The target was V-set and transmembrane domain-containing protein 5, modelled with this sequence: MGSPEDAQDKHMRWARGSAGQGVSLYIPQSAINATVEEDILLSVEYSCHGVPTIVWRYTSNWGVQKIVEWKPGTQANISQSHKDRVCTFDNGSIQLFSVGVRDSGYYVITVTESLGSSQFGTIVLHVSESTTEEIELQDVEC

The starting design was an 81-residue minibinder: PPPPESLSPEEAREMYRKMRAFVERLIEELGVKDRSSLESLLDFALEFVEREARLYGASEEVIAQKIRIAKQVVSDIRAAQ

Predicted structure:
Amino acid sequence: MGSPEDAQDKHMRWARGSAGQGVSLYIPQSAINATVEEDILLSVEYSCHGVPTIVWRYTSNWGVQKIVEWKPGTQANISQSHKDRVCTFDNGSIQLFSVGVRDSGYYVITVTESLGSSQFGTIVLHVSESTTEEIELQDVEC
Amino acid sequence: PPPPESLSPEEAREMYRKMRAFVERLIEELGVKDRSSLESLLDFALEFVEREARLYGASEEVIAQKIRIAKQVVSDIRAAQ
Repeated sequence: MGSPEDAQDKHMRWARGSAGQGVSLYIPQSAINATVEEDILLSVEYSCHGVPTIVWRYTSNWGVQKIVEWKPGTQANISQSHKDRVCTFDNGSIQLFSVGVRDSGYYVITVTESLGSSQFGTIVLHVSESTTEEIELQDVEC
Repeated sequence: PPPPESLSPEEAREMYRKMRAFVERLIEELGVKDRSSLESLLDFALEFVEREARLYGASEEVIAQKIRIAKQVVSDIRAAQ
């Protein structure tokens, strides 16, 4: 039979993470370098009880503004400043289309359970003007 | 002639106010309600300042001043919360 200590260890780690915070949030790459006109993915994974509310905010120059807010499985409420430039994924990730230098800064995600427990994470994005154009288009549909 | 490439005392006080207001705004907007979330936010604030200072190409002296100010902001908020 093939489910001994590995399965138990996996279950114990899962339970410990859930019990510690209520919301678990993982960000594979918290610092991203891009060039102008690239589409970039702000990638996360989360785990929580129920369906959360997810909010992404942009921070720069000591300011903060909301980009988008949604509950997975429903339509996102995208701010006017990012309309048609953002799409959302059920795992909490967002894609930014055609970034410019002004998109540089810190992106903050919050994941909030219906019962009020929440977690946040951050990704810093640095967008530079390219001196060599290498365009790798990702075919992403929202 | 005044020293180039450093913050004046007035600029430093204004930077403190801006940093503190920013962190307090994040506490409010992110729904920070407990001690562990506050500590995580304060850790982020220090990382934010360090990376932002390097990103904007400030002189080494201004970068060091900004980091010192950020540490004071974090210390003051931690003491007040």

The site comprised a face of the target's strands, including R57, T59, Y106, V108, T110, F120, T122 and V124, and a loop bearing W62 and V64. In the binder's first helix, M15, K18, M19 and F22 gathered around target W62, R25 and L26 lay against V64, E29 formed a salt bridge with R57, and L30 rested on the strands. From its second helix, S40, L41, F44, F48, V49 and R51 met a surface dominated by target F120, Y106 and W62. All structures and binding outcomes described here came from a model, and none was measured.

## Variant 1: L41I and R51K

In the starting design, which served as the first lead, binder L41 touched target F120, and binder R51 lay against Y106 and V124. Together, L41I and R51K were predicted to be damaging. I41 kept F120, which binder F44 now also reached, but K51 retained only Y106. Losing V124 may have mattered, although neither mutation was tested alone.

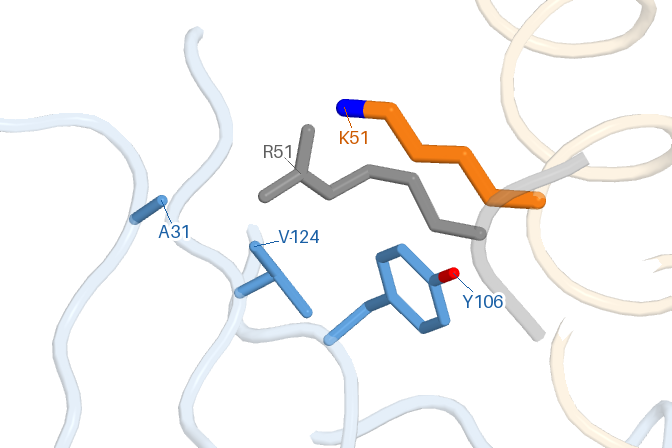
R51K near target Y106 and V124, with the old side chain gray, the new one orange and target residues blue. Throughout, dashed lines are the polar contacts of just the one model drawn; a bond that most other predictions lack is treated as absent in the text.

## Variant 2: F44L and E52Y

Binder F44 rested on target Y106 and T122, whereas binder E52 only grazed S60, N61 and Y106. The prediction for F44L with E52Y was severely damaging. Y52 reached target G105 and Y106, but L44 lost Y106, and binder S40 and F48 lost F120 and W62, respectively. Removing the ring at position 44 may have loosened the surrounding packing.

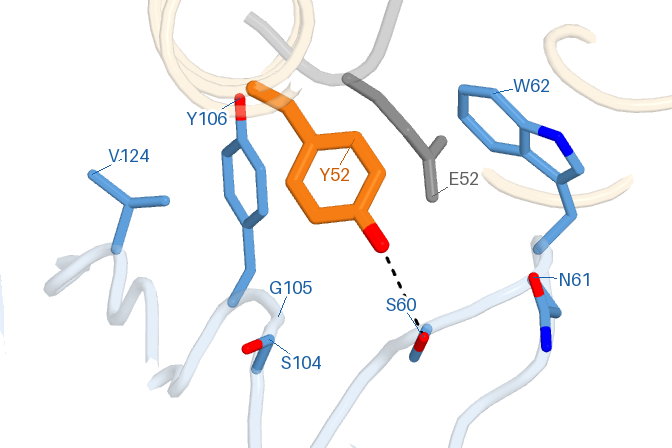
E52Y with target S60, N61, W62, G105 and Y106.

## Variant 3: L41R

L41R put a charged side chain in place of the binder leucine beside target F120. It was predicted to be strongly damaging. R41 still touched F120, but the binder shifted: its F44 gained V108 and F120, while its first helix lost contacts with T59, V64 and R57. Accommodating a long, charged residue there probably disturbed the fit of both helices.

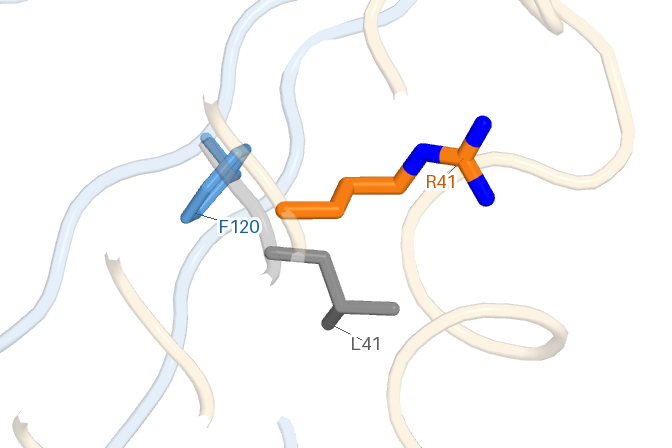
L41R beside target F120, with the old binder laid onto the new pose.

## Variant 4: R51W

Binder R51, which lay along target Y106 and V124, was changed to tryptophan. This was predicted to be advantageous, and the variant became the current lead. W51 kept both contacts and added target S104 and G105, while binder E52 settled against W62. The broad indole ring probably covered this largely nonpolar patch better than a flexible arginine.

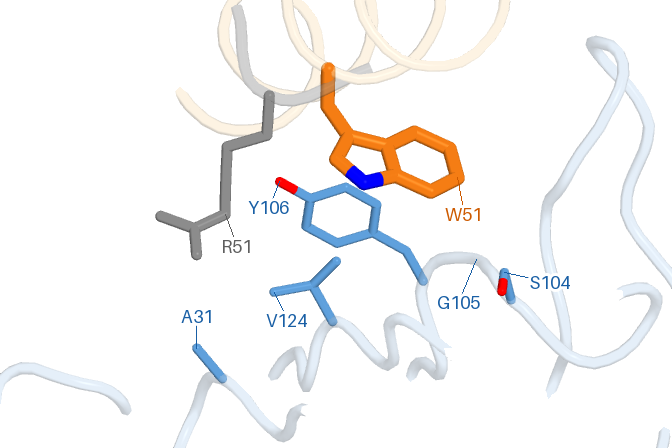
R51W with target S104, G105, Y106 and V124.

## Variant 5: S40F

S40F enlarged the small binder serine that touched target F120. The mutation was predicted to be damaging. F40 still met F120, and binder E52 gained a hydrogen bond to W62, so the contacts did not explain the result.

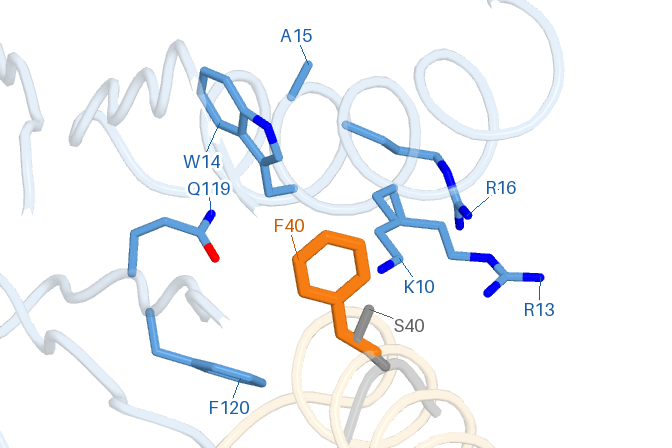
S40F near target R13, W14, R16, Q119 and F120.

## Variant 6: E47W and L55Y

Binder E47 formed a salt bridge with target R16, and binder L55 brushed H126. Introducing E47W and L55Y was predicted to be severely damaging. The model could not place the binder reliably, leaving no new contacts to interpret. Two larger rings may have crowded the edge of the interface.

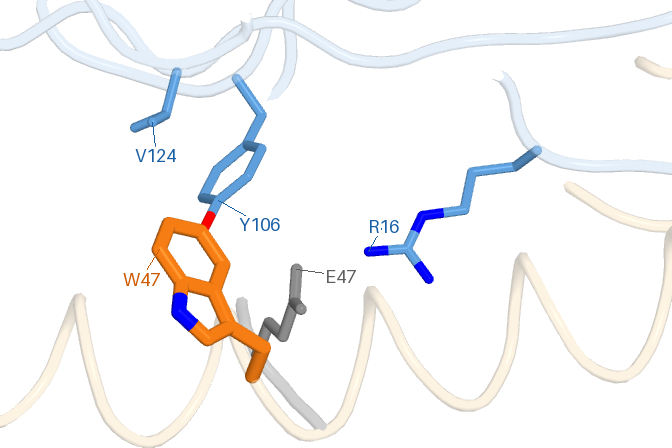
E47W near target R16, Y106 and V124, with the variant laid onto the earlier design's pose.

## Variant 7: K18Y and L26Y

K18Y and L26Y altered binder residues that touched target W62 and V64, respectively. The pair was predicted to be highly damaging, and no dependable binding arrangement emerged. The target loop may have lacked room for one or both tyrosines.

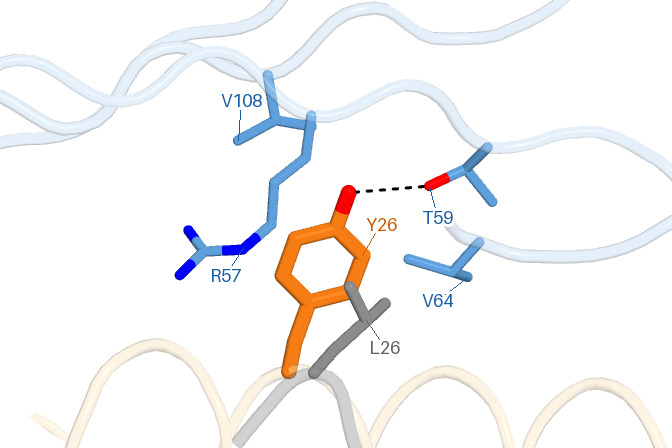
L26Y with target R57, T59, V64 and V108.

## Variant 8: S37N and E47D

S37N lengthened a binder residue that scarcely reached target S18 and F120, while E47D shortened the one paired with target R16. Predicted to be advantageous, both mutations joined W51 in the current lead. N37 hydrogen-bonded to the backbone of target S118 and leaned on F120, whereas D47 lost the salt bridge and only skimmed Y106. The new hydrogen bond was a plausible contributor, but the two effects were not separated.

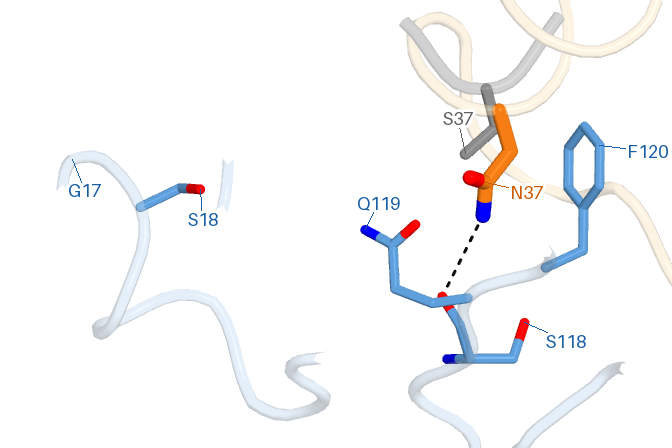
S37N with target S18, S118, Q119 and F120.

## Variant 9: M19L and F44A

Binder M19 contacted target W62, and binder F44 spanned Y106 and T122. M19L combined with F44A was predicted to be severely damaging, and the binder's placement became uncertain. Alanine probably left a gap over the strands, though branched leucine might also have fitted poorly against W62.

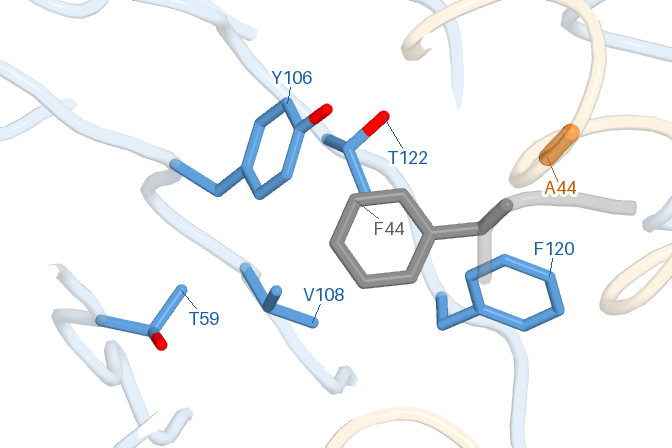
F44A with target Y106, V108, F120 and T122.

## Variant 10: K18R

Binder K18, which lay against target W62, became arginine. The exchange was predicted to be tolerated, with essentially no change, and was not retained. R18 made the same contact, suggesting that either long, basic side chain could lie along the indole.

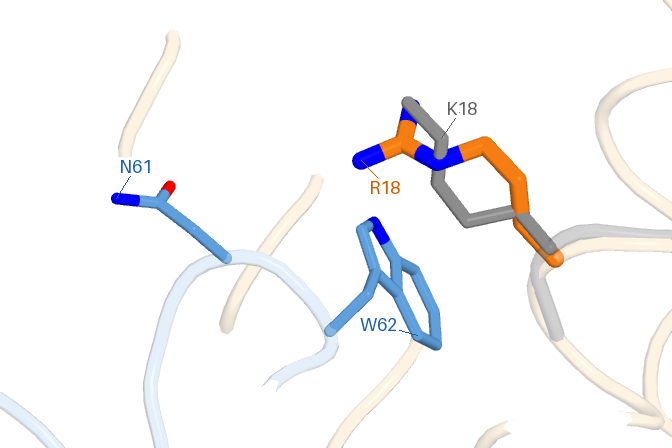
K18R beside target N61 and W62.

## Variant 11: F22Y and S40K

Binder F22 touched target T59 and W62, and binder S40 touched F120. F22Y and S40K were jointly predicted to be advantageous and were carried into the current lead. Y22 kept W62 and hydrogen-bonded to T59. K40 lay along target F120 and formed hydrogen bonds to its backbone and to Q119, although binder W51 lost S104. Adding polar bonds while preserving aromatic contacts probably helped, but neither mutation could be credited alone.

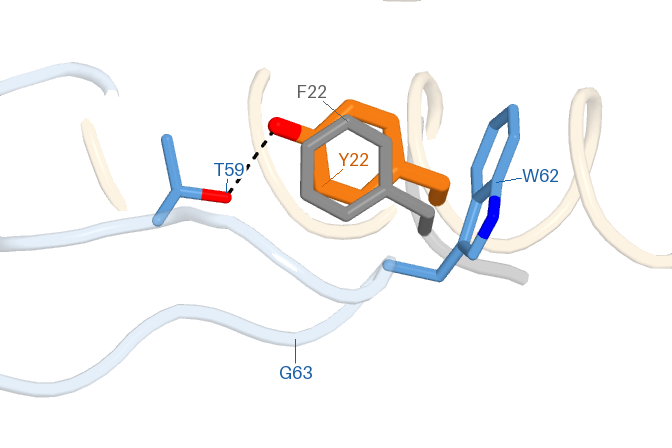
F22Y with target T59, W62 and G63.

## Variant 12: Y22F and W51R

Y22F and W51R restored two starting residues. Binder Y22 had engaged target T59 and W62, while binder W51 covered S60, G105, Y106 and V124. The double reversion was predicted to be strongly damaging. F22 touched T59, W62 and G63 without the hydrogen bond, R51 kept only Y106, and binder E52 lost its hydrogen bond to W62. Both the missing hydroxyl and the reduced coverage may have contributed.

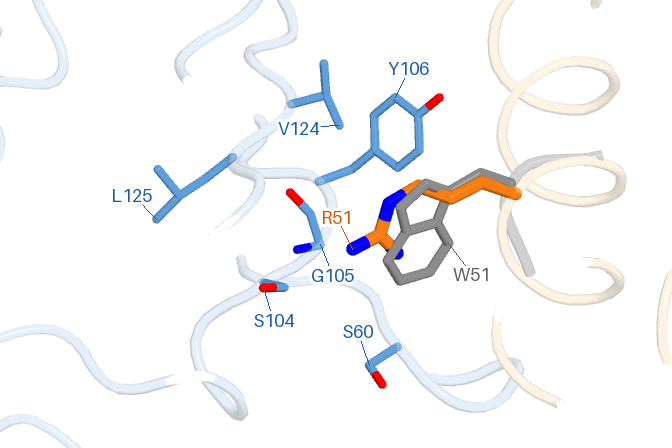
W51R with target S60, G105, Y106 and V124.

## Variant 13: Y22A

Y22A removed the binder side chain that bonded to target T59 and rested on W62. This alone was predicted to be severely damaging. A22 still touched W62, but binder K18 lost that residue, and binder R25 lost both its packing and its hydrogen bond with V64. The ring thus appeared to help its neighbours engage the target loop.

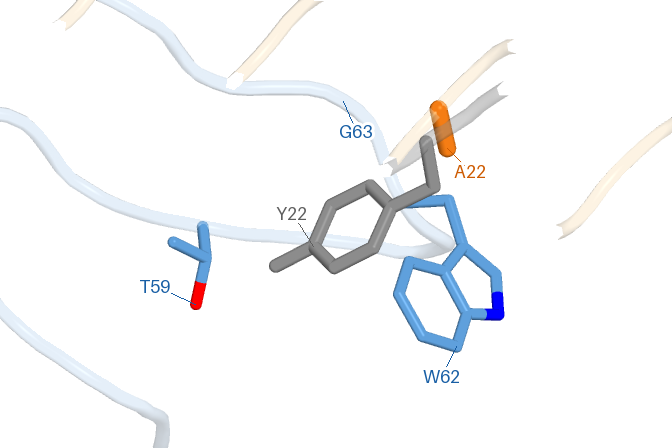
Y22A with target T59, W62 and G63.

## Variant 14: E52Y

In the current lead, binder E52 touched and hydrogen-bonded to target W62. E52Y was predicted to be tolerated but neutral, so glutamate stayed. Y52 contacted target S60, N61 and W62 and bonded to N61, apparently an even trade. This pointed to F44L as the likelier problem in variant 2, although the backgrounds differed.

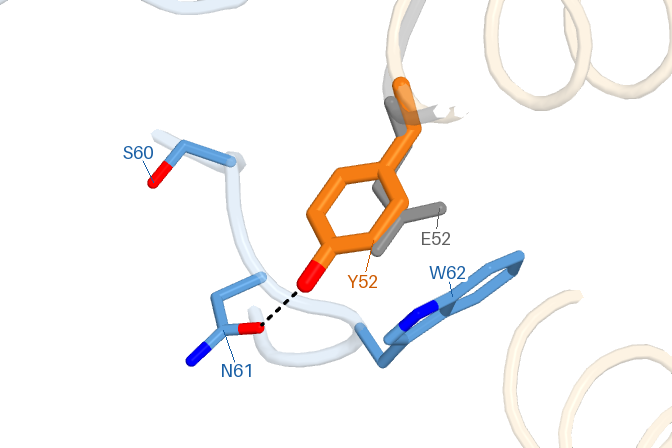
E52Y beside target S60, N61 and W62.

## Variant 15: L30K

Binder L30 sat among target R57, V108, T110 and F120. Replacing it with lysine was predicted to be highly damaging, and the model found no reliable complex. A positive charge was probably costly in a mostly nonpolar hollow bordered by arginine.

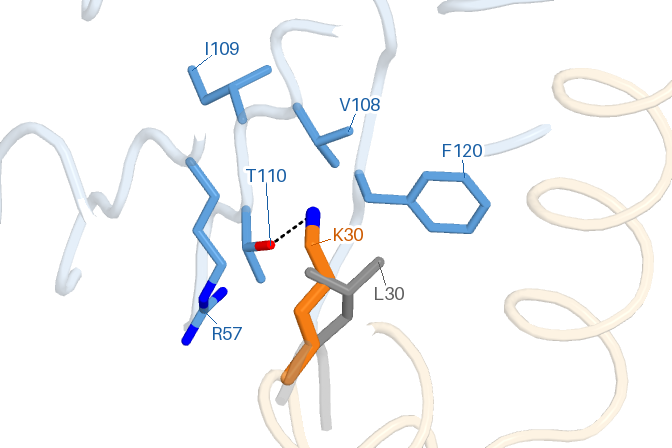
L30K with target R57, V108, T110 and F120.

## Variant 16: P3L and V32I

P3L and V32I changed two binder loop residues that had no consistent contact with the target. They were predicted to be tolerated, making little difference, and the current lead was kept. I32 reached target F120, but this peripheral contact seemed to add little.

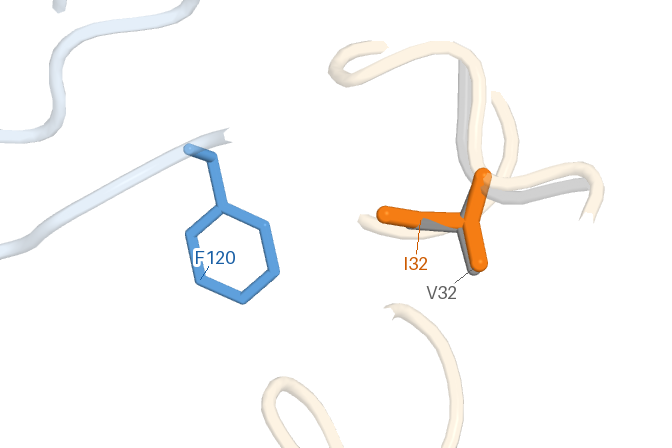
V32I beside target F120.

## Variant 17: L30K and E52S

L30K replaced the binder leucine amid target R57, V108, T110 and F120, and E52S shortened the residue bonded to target W62. The combination was predicted to be severely damaging, with no trustworthy placement of the binder. Since L30K had done the same alone, the effect of E52S could not be judged.

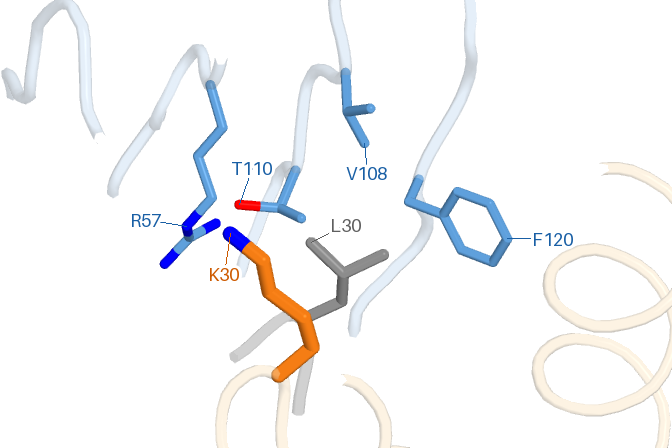
L30K near target R57, V108, T110 and F120, with the variant laid onto the earlier design's pose.

## Variant 18: L30M and L41Y

Binder L30 and L41 both touched target F120, with L30 also meeting R57, V108 and T110. For L30M with L41Y, the prediction was strongly damaging, and the binding geometry was unresolved. Neither mutation introduced charge, suggesting that size or shape mattered at one or both positions.

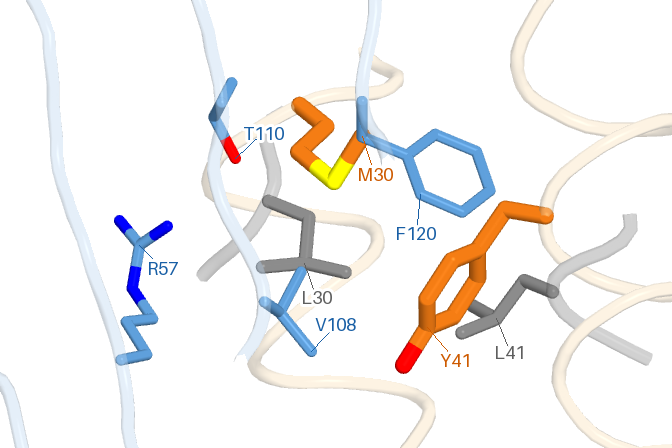
L30M and L41Y with target R57, V108, T110 and F120.

## The final design and the target's preferences

The best design overall was variant 11: PPPPESLSPEEAREMYRKMRAYVERLIEELGVKDRSNLEKLLDFALDFVEWEARLYGASEEVIAQKIRIAKQVVSDIRAAQ

It carried F22Y, S37N, S40K, E47D and R51W. Its interface was modelled with confidence, and it was predicted to be far better than the starting design.

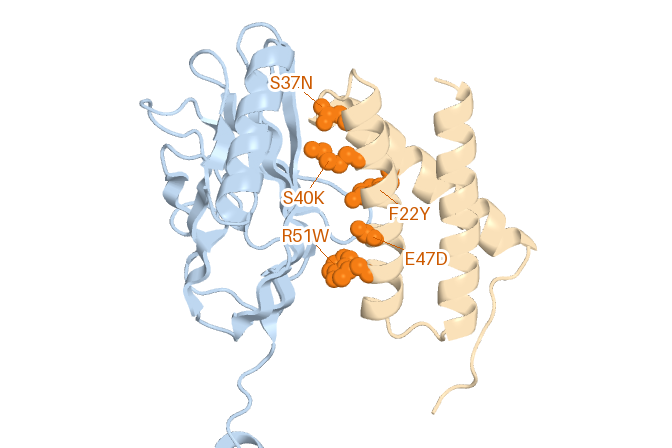
The final complex, with the target pale blue, the binder pale orange and side chains that differ from the start as orange spheres.

The predictions favored a binder that kept a closely fitted nonpolar centre, with its L30, L41 and F44 over the target's strands. They also favored aromatic residues on either side: binder W51 across target G105, Y106 and V124, and a ring at binder position 22 against W62, where tyrosine could also bond to T59. Near target S118 to F120, the preferred designs offered hydrogen bonds from binder N37 and K40, although each arrived with another mutation. Binder positions 18 and 52 allowed some variation.

The clearest changes to avoid were a positive charge at binder position 30 or 41, removal of the ring at 22, and phenylalanine at 40. Less certainly, because they were tested only in pairs, the predictions also disfavored shrinking binder F44 and adding large rings at positions 18, 26, 41, 47 or 55.